The surface we're looking at belongs to PhnH, a protein of the bacterial phosphonate C-P lyase system. It takes in one face of a helix, a short strand beside it, and the surrounding loops. The binder covering it was a nanobody of 125 residues.

Here is the target: MRIPLQASASLSFQHQQARAYRTLLMAFAYPARLQQLEVGAMQACIDCLLDTATRVALSVGSHAWCERILATGAMLSSQPEWVFAGPALADLDSIPTGSREVPEEGATVVIGVEALSETALHTPGELCIGARGAGLKEPTLLFVSGLKRGVIEHHQAWHGEYPCGVDLLLCAGRQVVALPRHLTLELR

And here is the starting nanobody: QVQLVETGGGLVQAGGSLRLSCAASGRTLSDYIMAWFRQAPGTEREFVALIFDDGLALYADSVKGRFVISRDNDKNMAYLQMNSLKSEDTAIYYCGAIDPRKSGILVGSGSYDYWGQGTQVTVSS

Here is the predicted structure of the unmutated complex.
Amino acid sequence: MRIPLQASASLSFQHQQARAYRTLLMAFAYPARLQQLEVGAMQACIDCLLDTATRVALSVGSHAWCERILATGAMLSSQPEWVFAGPALADLDSIPTGSREVPEEGATVVIGVEALSETALHTPGELCIGARGAGLKEPTLLFVSGLKRGVIEHHQAWHGEYPCGVDLLLCAGRQVVALPRHLTLELR
Amino acid sequence: QVQLVETGGGLVQAGGSLRLSCAASGRTLSDYIMAWFRQAPGTEREFVALIFDDGLALYADSVKGRFVISRDNDKNMAYLQMNSLKSEDTAIYYCGAIDPRKSGILVGSGSYDYWGQGTQVTVSS
């Protein structure tokens, strides 16, 4: 994962960007664990992860972020490295999973959701996701509202043959969590 | 039910311009996302440009700065102004529409609800 260099900015802004970038790195290093940002999580993902060399795709539900995504200079592509999506995302078979020869061509899907918690949310339709795998000392529970269950179910289908697959990055307000392709996810 | 009809295709010399039109009938599509895709022989249908109901437009890198998508919601029309045409722009151009409340990847042709029949654009050297 590469963070693009920002154009001229104040020292305060540069420090904020560096902290956001470090928090996003921590999300991948400690998968299935909520990370807290000082800015909106979707904003941080766009500002820190995209640049002029980055290929992106957008789902229908991503209108609110389109101008910000394009301002990074990222290129719209049918073979994206990053997919920015709203909570209603359901066209899951079109997302690149990479190949044995080039597994790094598997995409990361950044999804805005309603809420994230490490304890039950007690909202209608919330998902309880059990996670285990490398980077976790013990099985971990994550609670999500505003996400279609099919995304979690398809995460296992995307794996196919390791290291192929799709990484997930869930954003709610100023919270972010990564569910990388190597995890085993179970809807509880 | 809904029909999309493309017009304005034809033969043009490299460096020239064409304006494609997409007329929708059967229902008002003013709240839909409208798009243009193209398909050259032996290739898959590829994204060209799209426009949201509020006028926000997105472009494939290969046409950015040369093509302009627009819409007229009162007339239920979408347009593609193609300038500085190159031979690699030769293709059948299709108009598509997708409900903004649906799920799908905007640059993926499989997500669109409605398609026109296509109009041929041929750019000669």

Residues are numbered sequentially along each chain, without an antibody numbering scheme. All the structures and binding changes I'll describe came from a computer model judging predicted interfaces, and none was measured.

At the start, the binder's CDR2 lay against the target's helix at His63, Cys66, Glu67 and Leu70. CDR3 ran along target residues Leu58 to Val60 and reached the loop from Ala88 to Asp91, while the framework touched the target's Met75 and Leu76. Each candidate was made from the best design so far, which I'll call the parent, and compared with it. Mutations are always in the binder.

## Candidate 1: L56N and K102L

Leu56, in CDR2, rested on the target's His63, Cys66 and Glu67, while Lys102, in CDR3, only grazed target Val60. Replacing both brought a large predicted loss, and the parent stayed. The model could not place this binder with confidence, so there were no new contacts to interpret. Asparagine may have been a poor substitute for a nonpolar side chain against the helix, but either mutation could have been responsible.

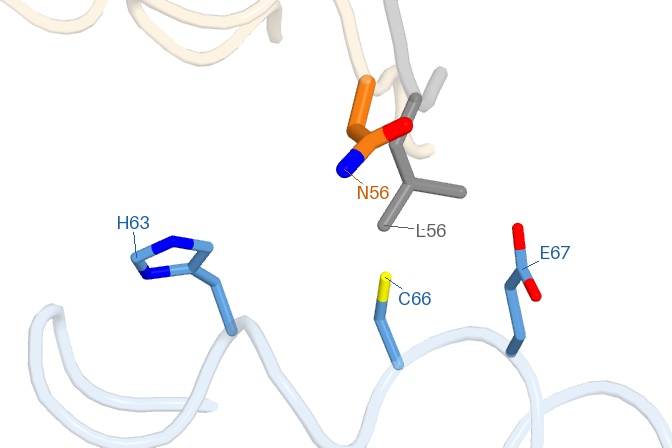
L56N beside target His63, Cys66 and Glu67, with the old side chain in gray, the new one in orange and target residues in blue. Dashes in these pictures mark polar contacts in a single prediction; the text counts only contacts that most of the models share.

## Candidate 2: S103Y

The binder's Ser103 hydrogen-bonded to the target backbone at Ala88, Leu89 and Ala90. With tyrosine there, computed binding went down sharply, and the mutation was dropped. The ring lay against target Ala90 and Asp91, but serine's bonds were gone, along with some packing elsewhere. This loop probably needed a small hydroxyl-bearing side chain that could tuck close to its backbone.

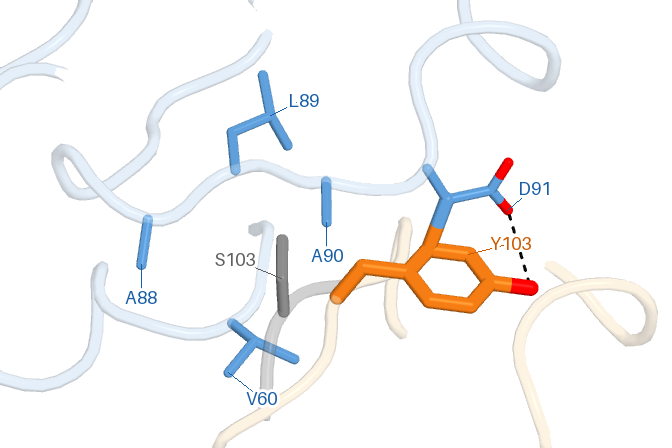
S103Y with target Val60 and Ala88 through Asp91.

## Candidate 3: D53W

Asp53, in CDR2, had no consistent contact with the target. The tryptophan version was predicted to bind better and became the parent. Its ring settled against target Val60 and His63, although a few neighboring contacts slipped. The likely advantage was a broad, buriable surface where an unpaired charge had been.

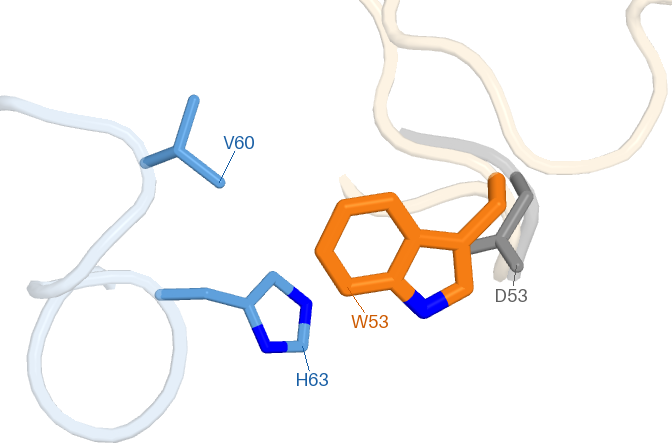
D53W with target Val60 and His63.

## Candidate 4: S111A

Ser111, in CDR3, made a hydrogen bond to the target's Asp91. Alanine left computed binding about the same, so serine stayed. The new methyl group scarcely reached Asp91. Apparently that bond was worth little, perhaps because water could satisfy the same groups.

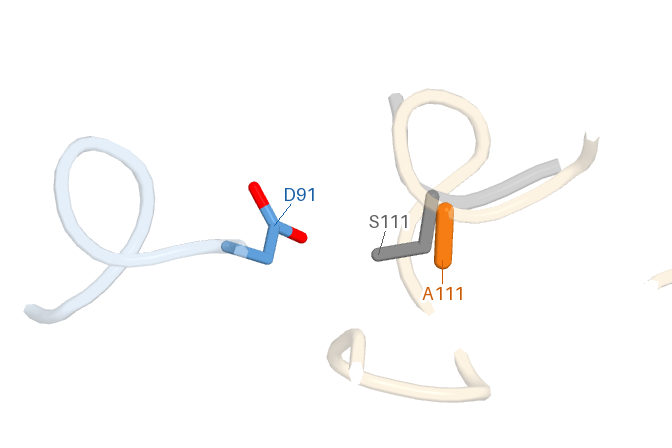
S111A with target Asp91.

## Candidate 5: G108F

Gly108, also in CDR3, made no lasting contact with the target. Phenylalanine was computed to be favorable and was carried forward. It reached the target's Ser78, Pro80, Ser94 and Ile95, and the binder's Ile105 gained packing against target Val83, Leu89 and Ile95. The ring seems to have filled unused space and helped its neighbor settle onto a hydrophobic patch.

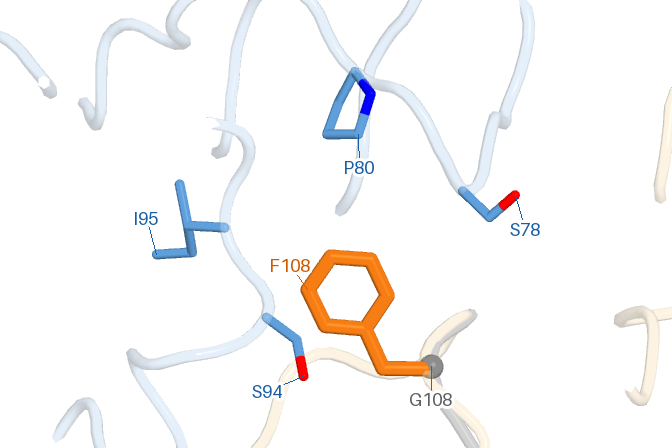
G108F with target Ser78, Pro80, Ser94 and Ile95.

## Candidate 6: F52Y and G110S

The binder's Phe52 sat against target His63 and Cys66, and its Gly110 just brushed target Asp91. Together, the mutations made no real difference to predicted binding, and neither was kept. Tyr52 held the same helix contacts, while Ser110 hydrogen-bonded to target Asp91 and Ser94. Those bonds may only have replaced bonds to water, or been offset by Trp53 leaving target Val60.

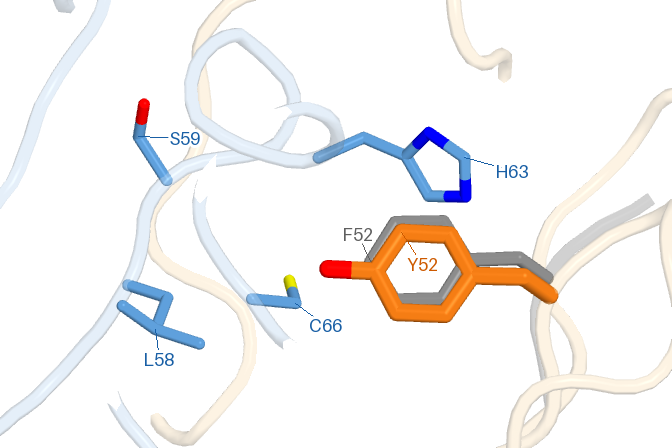
F52Y with target Leu58, Ser59, His63 and Cys66.

## Candidate 7: D99S

Asp99, in CDR3, did not reliably touch the target. Serine was computed to be neutral, and the parent was unchanged. It made only a glancing contact with target Val60, so this position probably lay too far out for its charge to matter much.

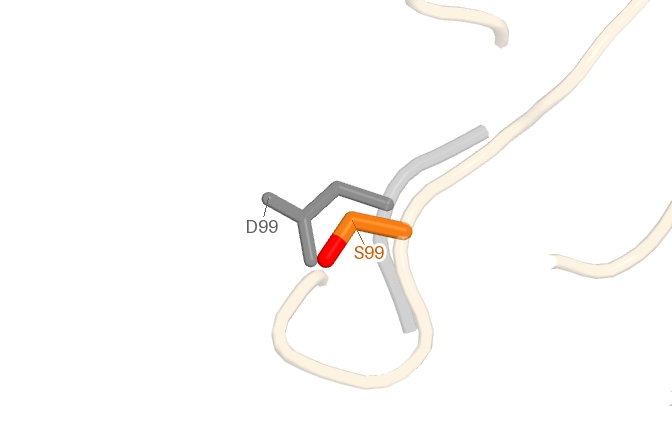
D99S, with no target residue near enough to be drawn.

## Candidate 8: F52Y and L58A

Here tyrosine again replaced Phe52, which lay on target His63 and Cys66. Alanine replaced the binder's own Leu58, which touched target Cys66, Leu70 and Leu76. The result was a predicted gain, and both mutations entered the parent.

Tyr52 now hydrogen-bonded to the backbone of target Ser59. Ala58 kept only the Leu70 contact, and the binder's Val107 picked up target Ser78. The smaller side chain may have let the surfaces fit together more comfortably, though this comparison alone could not divide the credit.

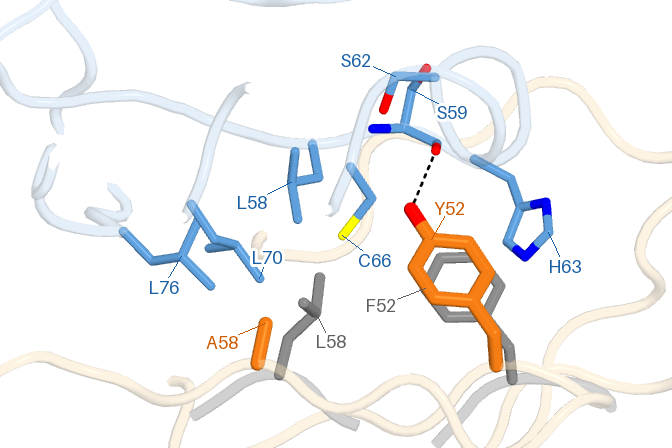
F52Y and L58A, with target residues including Ser59, His63, Cys66, Leu70 and Leu76.

## Candidate 9: P100T, I105S and L106W

In CDR3, Pro100 skimmed target Val60, and Ile105 lay on target Val83, Leu89 and Ile95. Leu106 packed along target Leu58 and Ser59, pairing backbone to backbone with the former. This candidate was predicted to bind far worse and was set aside.

Thr100 remained peripheral and Trp106 preserved the backbone pairing. Ser105, however, gave up the hydrophobic patch and bonded to the backbone of target Leu58. Losing isoleucine's packing is a plausible cause, although tryptophan's bulk may also have contributed.

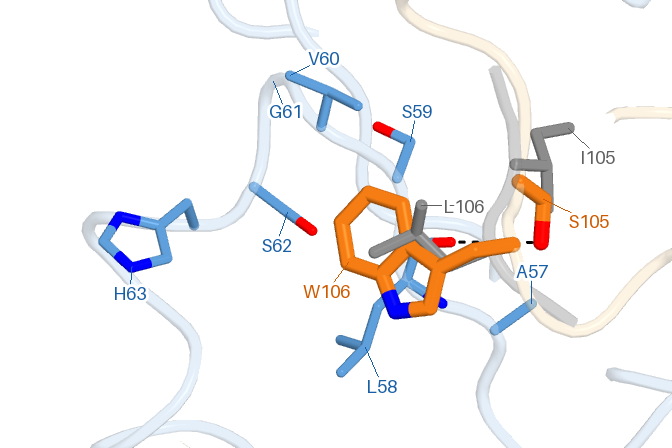
L106W and I105S with the target stretch from Ala57 to His63.

## Candidate 10: K102G

The binder's Lys102 had only a faint contact with target Val60. Removing its side chain left predicted binding essentially level, and lysine was retained. Glycine hovered near target Val60 and Ala88, with some contacts shifting elsewhere. The lysine evidently contributed little, so its removal alone was unlikely to explain candidate 1.

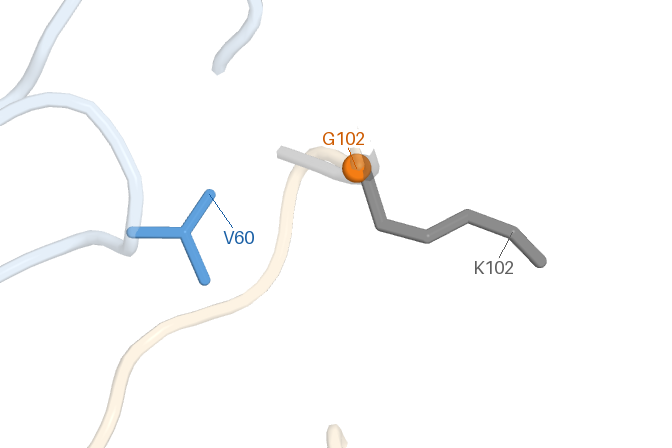
K102G with target Val60.

## Candidate 11: L56Y and I98V

The binder's Leu56 now rested on target Cys66 and Glu67, and its Ile98 lightly touched target Val60. The pair was computed to be unfavorable and went no further. Tyr56 extended to target Leu70, but Ala58 lost its contact there, Tyr52 lost its hydrogen bond, and Val98 fell away from the target. The larger ring may have displaced its neighbors, though its effect was not separated from the valine's.

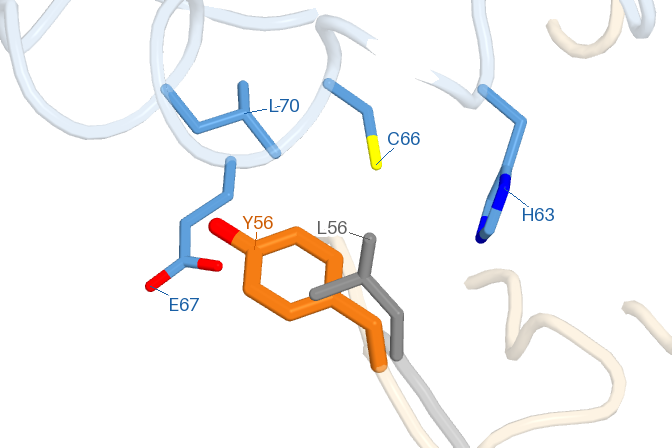
L56Y with target His63, Cys66, Glu67 and Leu70.

## Candidate 12: Y52F

This reversal removed the hydroxyl by which the binder's Tyr52 bonded to the backbone of target Ser59. Computed binding hardly moved, and tyrosine stayed. Phenylalanine still covered target His63 and Cys66, so the ring appeared to matter more than the bond. That points to L58A as the likelier source of candidate 8's predicted gain.

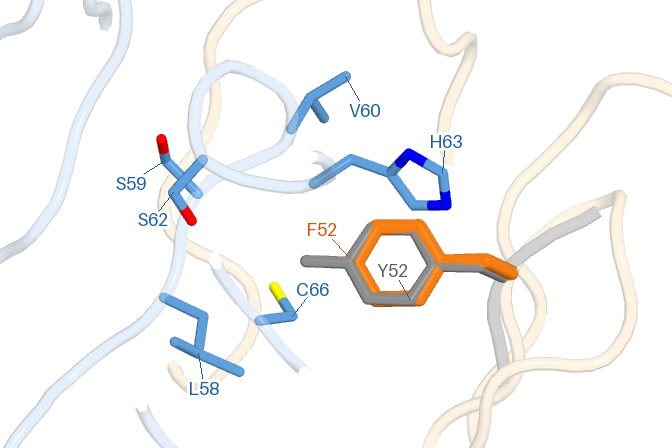
Y52F with target residues including Ser59, His63 and Cys66.

## Candidate 13: D99S, P100S and G104N

In CDR3, Asp99 stood clear of the target, Pro100 grazed target Val60, and Gly104 made a backbone hydrogen bond with that same valine. Computed binding went up, and all three mutations were carried forward.

Asn104 kept the backbone bond while its side chain packed against target Asp91 and hydrogen-bonded to it. Both new serines stayed at the margin. Asparagine bridging the two target loops is an attractive explanation, especially as D99S alone had been neutral, but removing the proline could also have helped CDR3 settle.

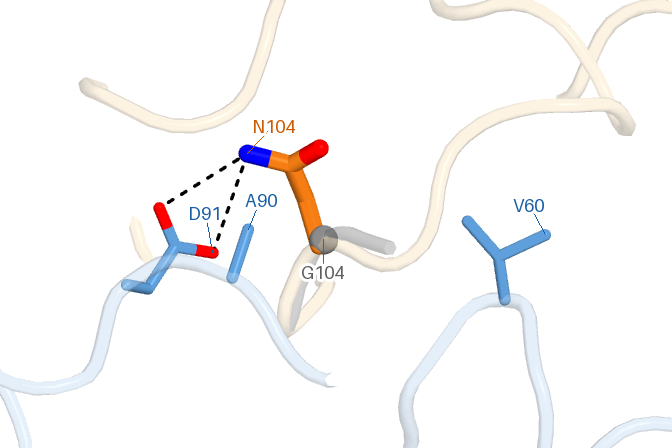
G104N with target Val60, Ala90 and Asp91.

## Candidate 14: L56Q and L106R

The binder's Leu56 lay on target Cys66 and Glu67, and its Leu106 ran along target Leu58, Ser59 and Val60. The predicted loss was large, and both leucines were kept. No reliable binding arrangement emerged, so contacts could not explain the result. Burying a polar amide and a charge in place of nonpolar side chains would probably have been costly.

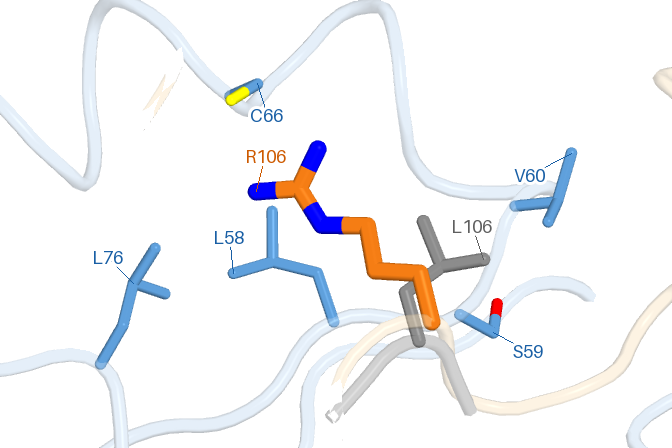
L106R with target Leu58, Ser59, Val60, Cys66 and Leu76.

## Candidate 15: D54N, V107H and S111H

The binder's Asp54 hydrogen-bonded to target His63, and its Ser111 to target Asp91. Its Val107 nestled against target Ala57, Leu76, Ser77 and Ser78. These mutations were computed to be strongly unfavorable, leaving the parent in place.

Asn54 lost the bond to His63, whereas His111 kept the one to Asp91. His107 bonded to the backbone of target Leu58 but left Ser77 and Ser78. The lost acid and the loss of valine's compact fit were both reasonable suspects.

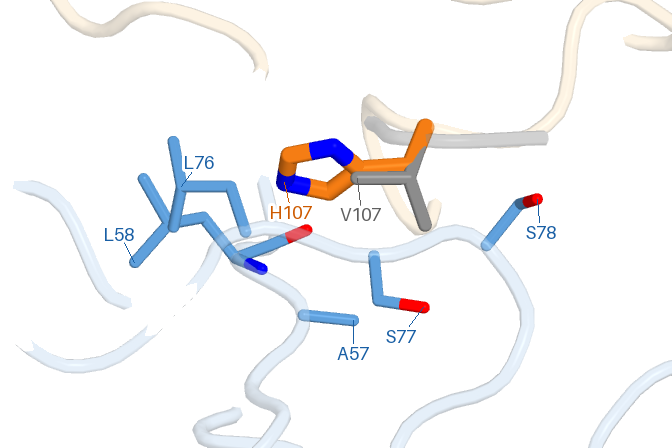
V107H with target Ala57, Leu58, Leu76, Ser77 and Ser78.

## Candidate 16: Y52F, A58L and F108I

The binder's Tyr52 contacted target Ser59, His63 and Cys66, and its Ala58 touched target Leu70. Phe108 by now lay on target Ser78, Asp91 and Ser94. This candidate was predicted to bind worse and was not adopted.

The restored leucine reached target Leu76 again, but the binder's Asp54 and Leu56 lost some helix packing, and Ile108 held only target Ser94. Since Y52F alone had been neutral, the likely causes were too much bulk at 58, too little reach at 108, or both.

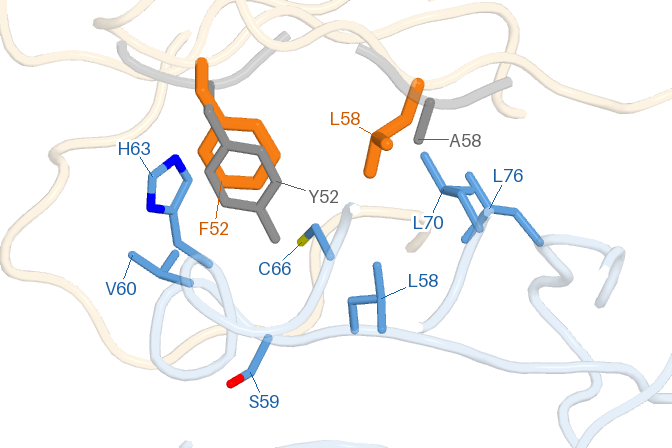
Y52F and A58L, with target residues including Ser59, His63, Cys66, Leu70 and Leu76.

## What this surface asks for

The best design overall was candidate 13, carrying F52Y, D53W, L58A, D99S, P100S, G104N and G108F. It was predicted to bind far better than the starting nanobody, with a confidently modelled interface.

Here is its sequence: QVQLVETGGGLVQAGGSLRLSCAASGRTLSDYIMAWFRQAPGTEREFVALIYWDGLAAYADSVKGRFVISRDNDKNMAYLQMNSLKSEDTAIYYCGAISSRKSNILVFSGSYDYWGQGTQVTVSS

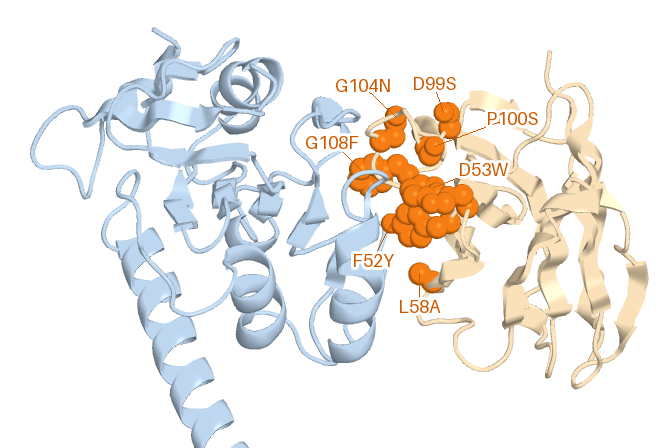
The final complex, with the target in pale blue, the binder in pale orange and the side chains that differ from the start as orange spheres.

So what should you take away? Against the target's helix, the predictions favored either phenylalanine or tyrosine at binder position 52, tryptophan at 53 and, by inference, a small residue at 58. They also supported keeping Asp54 and Leu56, although those were only changed in combinations.

In CDR3, they favored a small serine at 103 against the target's Ala88 to Ala90 backbone, and an aromatic ring at 108 near target Ser78 and Ser94. Less directly, they supported asparagine at 104 facing target Asp91, and aliphatic side chains at 105 to 107 covering the target's strand and nearby hydrophobic residues. The individual changes at binder positions 99, 102 and 111 mattered little.

The predictions argued against bulk at 103 and against combinations that made the nonpolar core of the interface polar. Extra hydrogen bonds did not reliably help, and the clearest predicted gains from single mutations came from placing an aromatic ring where the binder had been making no steady contact.